# Editing a minibinder against a DUF4258 domain-containing protein

The target is a DUF4258 domain-containing protein from Pseudonocardiaceae.

Target sequence: MPWNYWHRIELFRIDRGRRVLQHSQDVDDHGPYVCRGAEEWARIVTEDHLERWSLPHGRWLVVVWRLDQERSPVAKLCEVRLNWNGRPSESDITDSTRFRGIRG

Starting binder: LSVAQKALAGLKRAQAADSVDEKFARMREVLERYASKNPKVQSLYDLLKRSRDASDENRLIIVRFIIRRAKHHVAAQ

Computed backbone of the complex, before any changes:
């Protein structure tokens, strides 16, 4: 049986300690698998999205979910906090959370 | 030119290729040449290698990310 790589990437802006959903997408590829896990994937995809859509600088939260074949969340793979200033950061992305799922 | 500047120049030329497969092939050649000489270039090379089997859409995301990181490395020198 082929493996299911469905995952959901949720992007939140952090506004005065509250998470405000900015964008959500469901993707069927093995990005989390071919990277060094969901956290690295989340950072790569999110920086690309923030730049391409010219989203504001500030604090962001990315949550990645493993989905089943019916697109229902079955596990949280990671939460990643991002301080976006229009440039990539090698040390500003902090605070991965526990995650479970497929790793590359 | 520094190692990072030489790598960035090559990566920009590779990005101009017509297909994702060709972009990846050319970027691999550039990063492979300089990876042993600069640990930040090595990290980009490792990422490119891990990403070879990703979808075209994800590989394009990786291409853009590698260029952005390389530009940052040059600016930080």
């Amino acid at each position: 049986m082929p493996w299911n790589y469905w995952h959901r990437i949720e992007l939140f802006r952090i506004d005065r300690g509250r998470r405000v959903l900015q964008h959500s997408q469901d993707v069927d590829d093995h990005g989390p698998y071919v990277c060094r896990g969901a956290e690295e994937w989340a950072r790569i995809v999110t920086e690309d999205h923030l730049e391409r859509w010219s989203l504001p600088h500030g604090r962001w939260l990315v949550v990645v979910w493993r989905l089943d074949q019916e697109r229902s969340p079955v596990a949280k793979l990671c939460e990643v906090r991002l301080n976006w200033n229009g440039r990539p950061s090698e040390s500003d992305i902090t605070d991965s959370t526990r995650f479970r799922g497929i790793r590359g | 030119l520094s190692v990072a500047q030489k790598a960035l120049a090559g990566l920009k030329r590779a990005q101009a290729a017509d297909s994702v497969d060709e972009k990846f092939a050319r970027m691999r050649e550039v990063l492979e040449r300089y990876a042993s000489k600069n640990p930040k270039v090595q990290s980009l090379y490792d990422l490119l290698k891990r990403s070879r089997d990703a979808s075209d859409e994800n590989r394009l995301i990786i291409v853009r990310f590698i260029i952005r990181r390389a530009k940052h490395h040059v600016a930080a020198q």

All structures here are modeled, and every effect on binding is a prediction rather than a measurement.

## R to Y at position 64

With this edit in helix 4, the binder is predicted to bind much more weakly than the starting design. Binder R64 forms a salt bridge with target D48, although it also lies near the positive charge of target R52. Tyrosine removes both the repulsion and the attraction, and the mutant cannot be placed reliably on the target. The salt bridge probably matters more, and R64 stays.

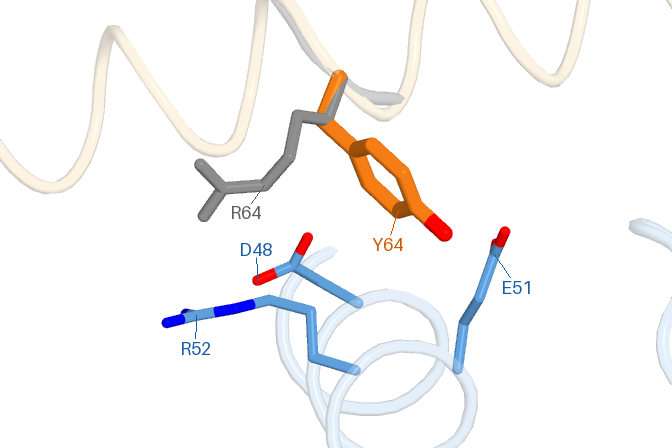
R to Y at position 64 is overlaid on the earlier pose, with the old side chain gray, the new one orange, and target D48, E51 and R52 blue. Here and below, any dashes link polar atoms that lie close in one sampled model; a bond that most other predictions lack is treated as absent in the text.

## L to M at position 47, D to E at position 53, I to A at position 62

This mutant is predicted to bind far more weakly and is dropped. Binder L47 in helix 3 rests against target I44, binder I62 in helix 4 rests against target W41, and binder D53, in the connecting loop, has no lasting partner. No dependable binding geometry emerges for the mutant. Alanine may leave W41 poorly covered, but the three effects cannot be separated.

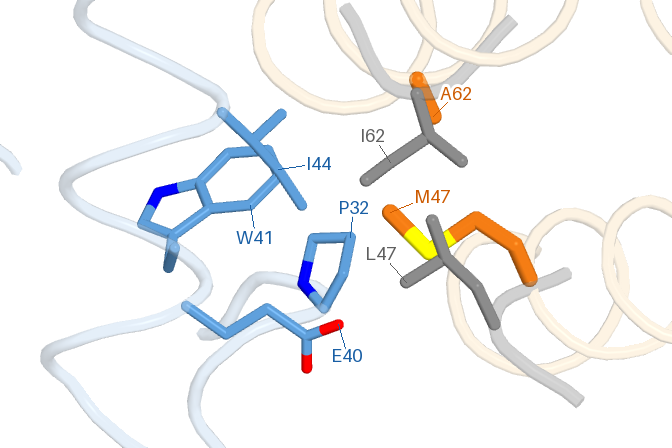
L to M at position 47 and I to A at position 62 appear with target E40, W41 and I44.

## R to M at position 69

Methionine at this helix 4 site gives a binder that is predicted to bind more tightly. Binder R69 pairs with target E47, hydrogen bonds to the backbone of target S89 and lies against target P88. M69 keeps only the P88 contact. A nonpolar chain may suit the proline ring in this setting, though the contacts do not explain why that outweighs two lost polar interactions. The mutant becomes the best design so far.

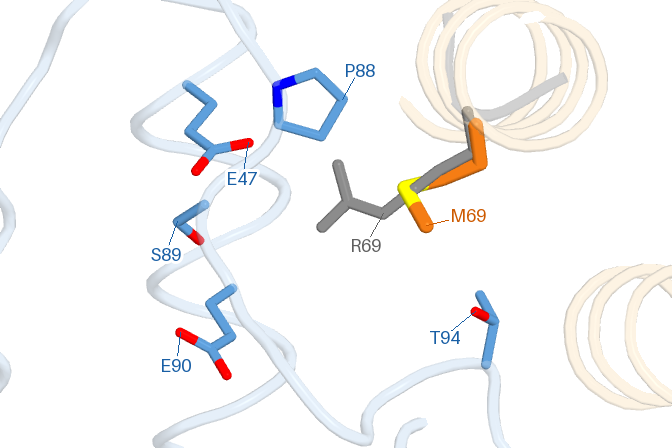
R to M at position 69 is shown beside target E47, P88, S89 and E90.

## S to V at position 51, A to S at position 54

The two loop edits yield a mutant predicted to bind much more weakly than the best design so far. Binder S51 only grazes target V34, and binder A54 makes no consistent contact. The mutant has no reliable pose, a result these sparse contacts do not explain. Neither edit is kept.

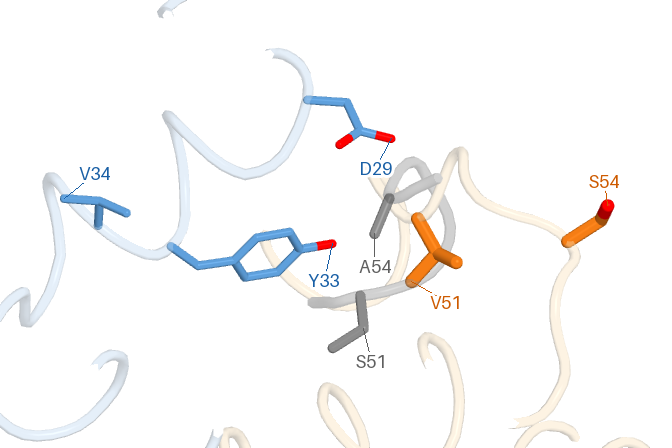
S to V at position 51 and A to S at position 54 appear with target D29, Y33 and V34.

## S to Y at position 51, I to V at positions 61 and 62

This combination is predicted to bind far more weakly and is set aside. In binder helix 4, I61 lies against target I44, V45 and D48, while I62 meets target W41. Each valine is one carbon smaller, and tyrosine adds bulk to the loop near target V34. Looser helix packing or a crowded loop could explain why the mutant finds no clear position.

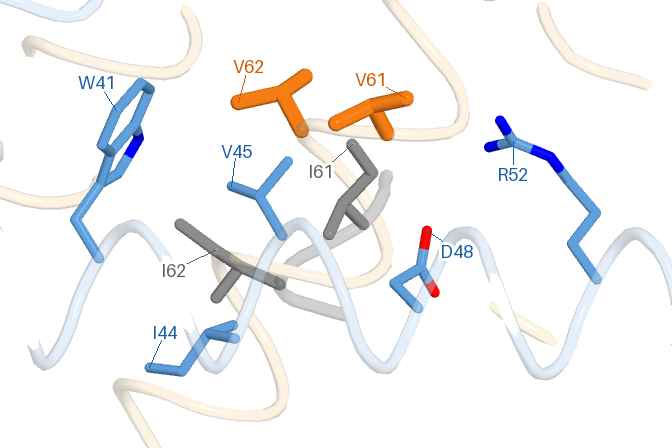
I to V at positions 61 and 62 is shown against target W41, I44, V45 and D48.

## R to L at positions 50 and 68

With both leucines, the binder is predicted to bind much more weakly. Binder R50 in helix 3 forms a salt bridge with target E40, hydrogen bonds to the target V34 backbone, and touches V34 and the like-charged target R36. Binder R68 in helix 4 pairs with target E51 and touches target P88. Leucine can supply neither salt bridge, which may be why the mutant's placement is uncertain. Both arginines stay.

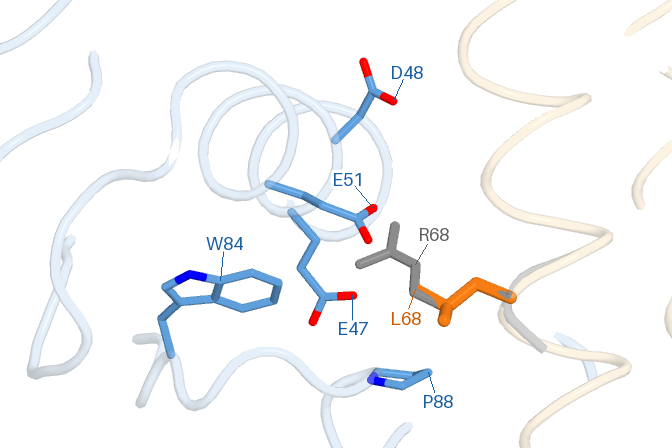
R to L at position 68 is overlaid on the earlier pose near target E47, E51 and P88.

## S to V at position 51

On its own, this loop edit is predicted to make the binder bind far more weakly, and it is not retained. Binder S51 brushes target V34, whereas V51 brushes target Y33 in a different binding pose. A branched side chain may alter the shape of this version of the loop, but such light contacts do not account for the size of the loss.

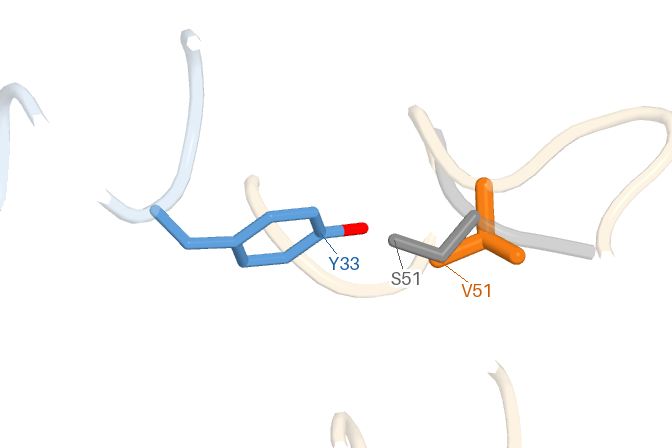
S to V at position 51 is shown near target Y33, with the old binder overlaid on the new pose.

## A to N at position 54, R to E at position 68

The double mutant is predicted to bind much more weakly and is discarded. Binder A54 in the loop has no regular partner, while binder R68 pairs with target E51 and touches target P88. The mutant gives no trustworthy pose. Glutamate would face an acidic stretch of the target, so repulsion is a plausible cause, though the loop edit may contribute.

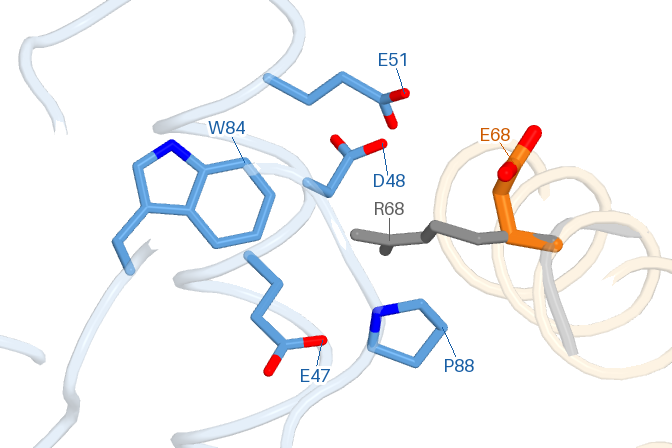
R to E at position 68 is overlaid on the earlier pose near target E47, D48, E51 and P88.

## S to V at position 51, D to V at position 53

Carrying both loop valines, the binder is predicted to bind more tightly. Binder V51 only grazes target V34, as serine does, but V53 settles against target V34 and W41, where D53 has no steady contact. The backbone of binder A54 gains a hydrogen bond to target D29, while binder L47 loses contact with target I44.

Because V51 alone is unfavorable, the edit at position 53 makes the difference in this background. It probably helps by replacing an acid near target D29 with a nonpolar group that can cover W41. This is now the best design so far, carrying V51, V53 and M69.

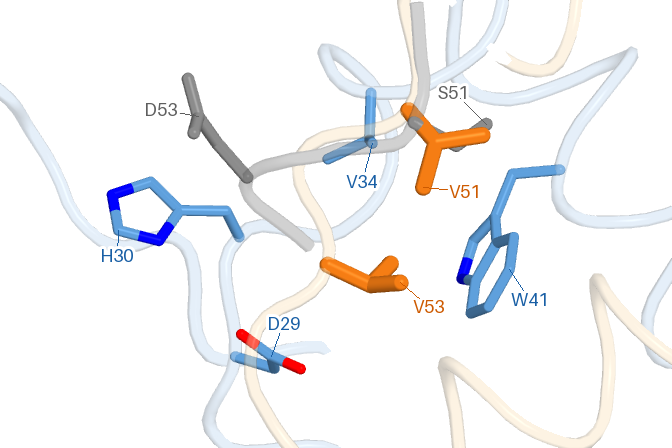
S to V at position 51 and D to V at position 53 appear with target D29, V34 and W41, the old binder overlaid on the new pose.

## I to F at position 62, R to N at position 68

These helix 4 edits produce a mutant predicted to bind far more weakly, so neither goes forward. Binder I62 sits against target W41 and I44, and binder R68 pairs with target E51 while touching target E47 and P88. The mutant's position is unresolved. Phenylalanine may be too bulky for its site, and the short, neutral asparagine cannot replace the salt bridge.

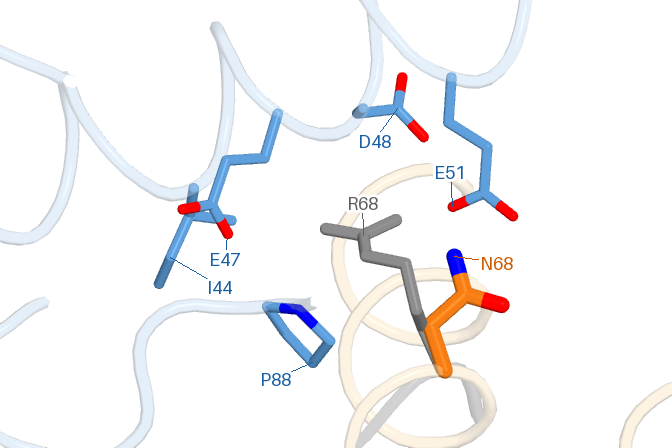
R to N at position 68 is overlaid on the earlier pose near target E47, E51 and P88.

## V to E at position 51

The glutamate mutant is predicted to bind much more weakly. Binder V51 makes only glancing contact with target V34, so little direct packing is at stake, yet the mutant has no dependable pose. Added negative charge may be unwelcome near this acidic target surface, or the loop may change shape. V51 remains.

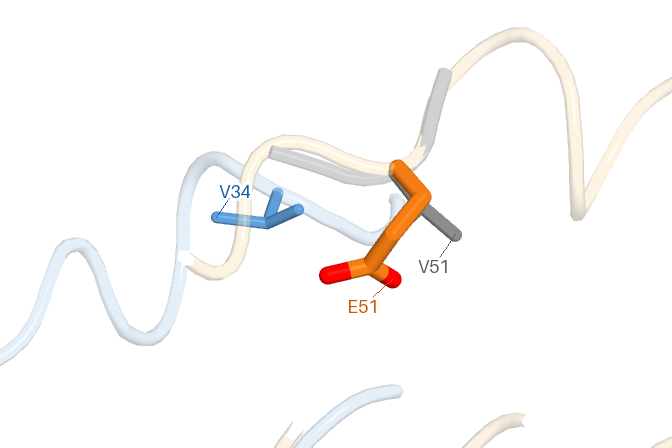
V to E at position 51 is overlaid on the earlier pose beside target V34.

## R to S at position 64

With serine here in helix 4, the binder is predicted to bind far more weakly. Binder R64 pairs with target D48 and lies against target R52 despite their like charges, and the mutant cannot be positioned reliably. A small neutral residue now fares as poorly as the large tyrosine, suggesting that this site needs a positive charge that reaches D48. R64 is retained.

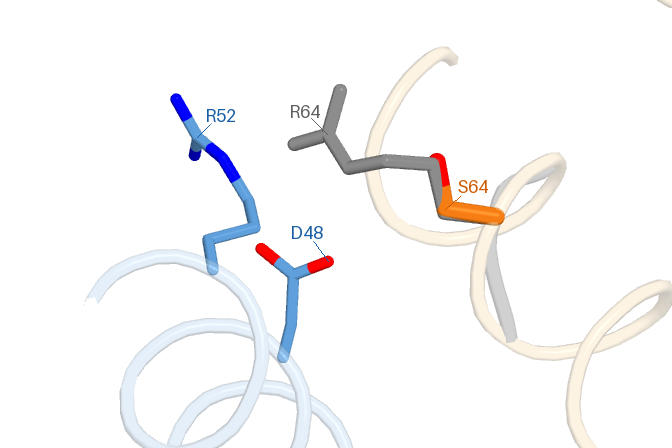
R to S at position 64 is overlaid on the earlier pose beside target D48 and R52.

## N to E at position 58, I to V at positions 61 and 62

This helix 4 mutant is predicted to bind much more weakly and is dropped. Binder N58 hydrogen bonds to target D29 and touches target W41, while the two isoleucines cover target W41, I44, V45 and D48. No clear pose remains. Glutamate could repel D29, and the valines could thin the nonpolar contact. Both mutants with this valine pair fare poorly, but each carries another edit.

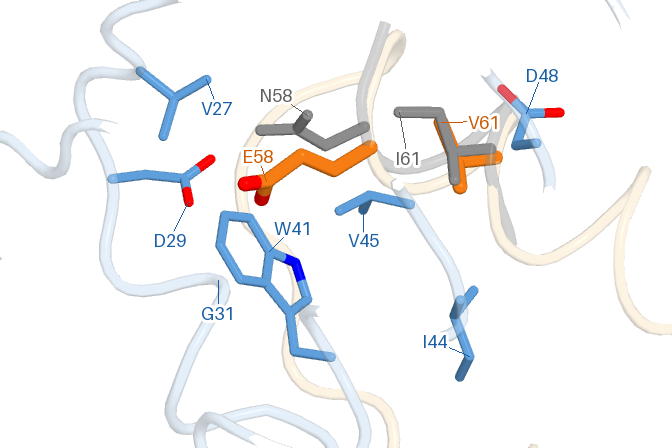
N to E at position 58 and I to V at position 61 appear with target D29, W41, I44 and V45.

## E to L at position 57, N to F at position 58, H to M at position 72

Together, these helix 4 edits leave a binder predicted to bind far more weakly, and none is kept. Binder E57 skims target Q25, N58 engages target D29 and W41, and H72 rests on target P88. The mutant lacks a reliable placement. Phenylalanine cannot make the hydrogen bond to D29, which is one possible cause among the three edits.

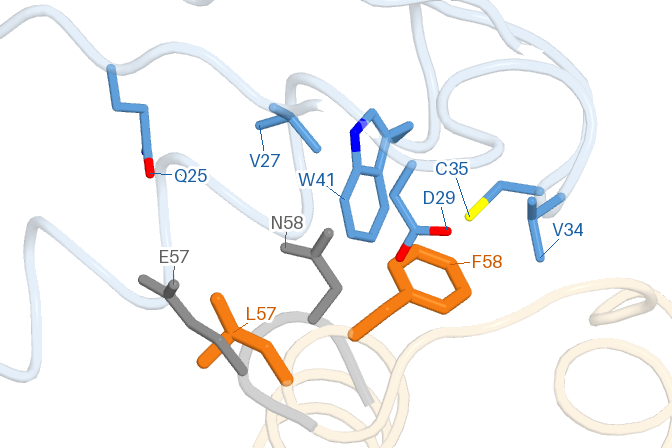
E to L at position 57 and N to F at position 58 are overlaid on the earlier pose near target Q25, D29 and W41.

## L to M at position 1, K to N at position 40, R to Q at position 52

The triple mutant is predicted to bind much more weakly and is set aside. Binder positions 1, at the chain's start, and 40, in helix 3, have no consistent target contact before or after. Binder R52 in the loop leans on target V34, whereas Q52 has no lasting partner and the binder adopts a different pose. The loop edit is the likeliest cause, though indirect effects of the others remain possible.

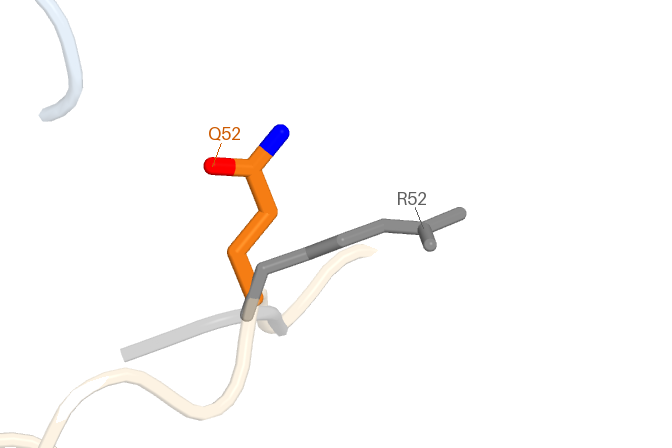
R to Q at position 52 is shown with the old binder overlaid on the new pose and no target residue near enough to draw.

## R to E at position 13, A to S at position 54, M to R at position 69

This mutant is predicted to bind more tightly. Binder position 13 in helix 1 has no steady target contact in either form. In the loop, S54 keeps the backbone hydrogen bond to target D29 and adds another through its side chain. Binder M69 touches target P88 and E90, while R69 keeps P88 and forms salt bridges with target E47 and D92. The pose shifts, bringing binder L47 against target E40 and I44 and binder V51 against target Y33, and separating binder R50 from the like-charged target R36.

Methionine is favored over arginine in the starting design, where R69 has no bridge to D92, so the preference at position 69 may depend on the pose. No single edit can take the credit, and all three enter the best design so far.

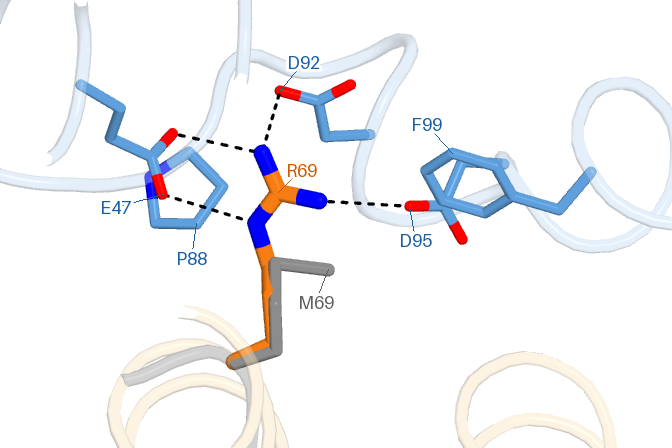
M to R at position 69 appears with target E47, P88 and D92, the old binder overlaid on the new pose.

## K to F at position 40, L to Y at position 47, R to W at position 50

With three new aromatic residues in helix 3, the binder is predicted to bind far more weakly. Binder L47 contacts target E40 and I44, and binder R50 pairs with that same E40. In the mutant's different pose, Y47 meets target H30 and G31, W50 only brushes target M1 and H30, and binder position 40 still has no steady partner. Added bulk and the lost salt bridge may displace the helix. The edits are discarded.

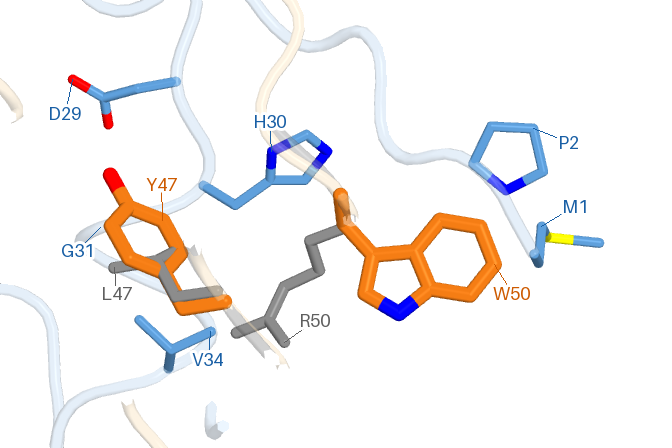
L to Y at position 47 and R to W at position 50 appear with target M1, H30 and G31, the old binder overlaid on the new pose.

## R to K at position 50, R to V at position 52

The mutant with this pair is predicted to bind much more weakly and is not carried forward. Binder K50 preserves the salt bridge to target E40. Binder R52 lies against target H30 and Y33, but V52 only grazes them and target D29, and binder S54 loses both hydrogen bonds to D29. This points to a loosened loop, although lysine is not tested alone.

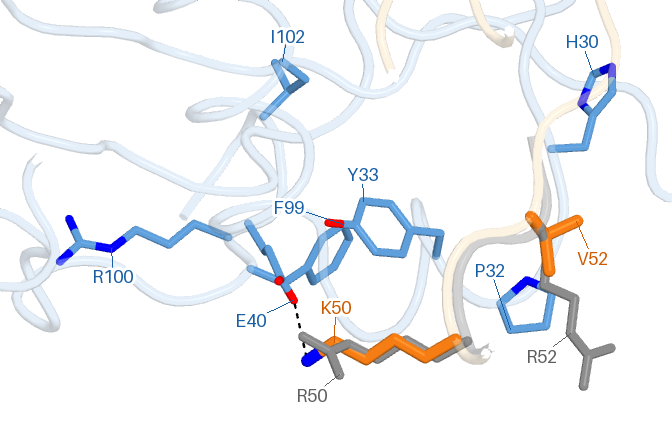
R to K at position 50 and R to V at position 52 appear with target H30, Y33 and E40.

## R to H at position 52, R to M at position 68

After these edits, the binder is predicted to bind far more weakly. The pose shifts: binder H52 touches target V34 instead of H30 and Y33, and binder V51 also loses Y33. Binder M68 still lies against target E47 and E51 and adds target P88, but lacks arginine's salt bridge to E47. Either the rearranged loop or the missing charge could be responsible, and both arginines stay.

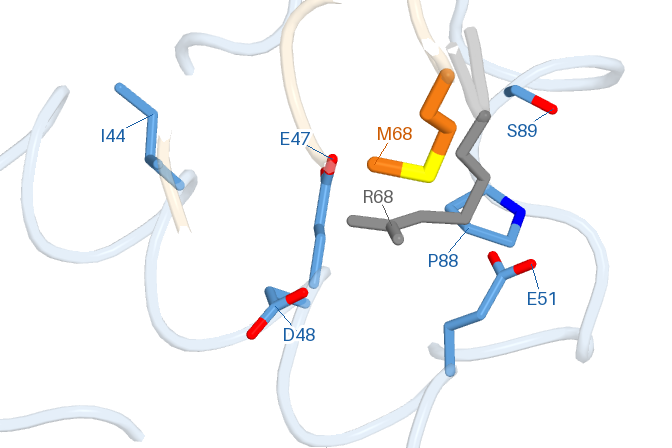
R to M at position 68 is shown beside target E47, E51 and P88.

## The resulting design

The best design overall is predicted to bind much more tightly than the start. It carries R to E at position 13, S to V at position 51, D to V at position 53 and A to S at position 54, with position 69 back to its original arginine.

Final binder: LSVAQKALAGLKEAQAADSVDEKFARMREVLERYASKNPKVQSLYDLLKRVRVSSDENRLIIVRFIIRRAKHHVAAQ

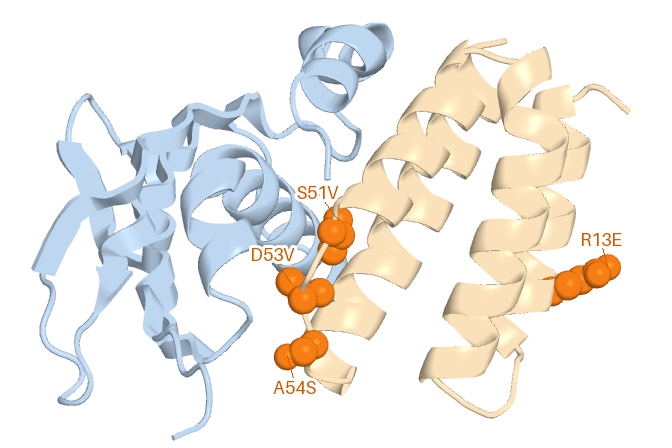
The whole final complex is shown with the target pale blue, the binder pale orange and the side chains that differ from the start as orange spheres.

## What this target wants from a binder

The predictions favor a nonpolar center over target W41 and I44, supplied by binder L47, V53, I61, I62 and F65. Around it they favor long, positive side chains: binder R50 for target E40, R64 for target D48, R68 for target E47 or E51, and R69 for target E47 and D92. The evidence is most direct at position 64. Position 69 also accepts methionine and, with binder H72, covers target P88.

In the binder loop, the predictions favor V51 when V53 accompanies it, and a long R52 against target H30 and Y33. Small, neutral hydrogen-bonding residues, binder S54, S55 and N58, surround target D29.

The modeled results argue against neutral replacements at binder position 64 and an acid at position 51. With less certainty, because the edits come in combinations, they also disfavor acids at 58 and 68, removing the arginines at 50, 52 or 68, resizing the isoleucines at 61 and 62, and placing aromatic rings at 47, 50 or 58.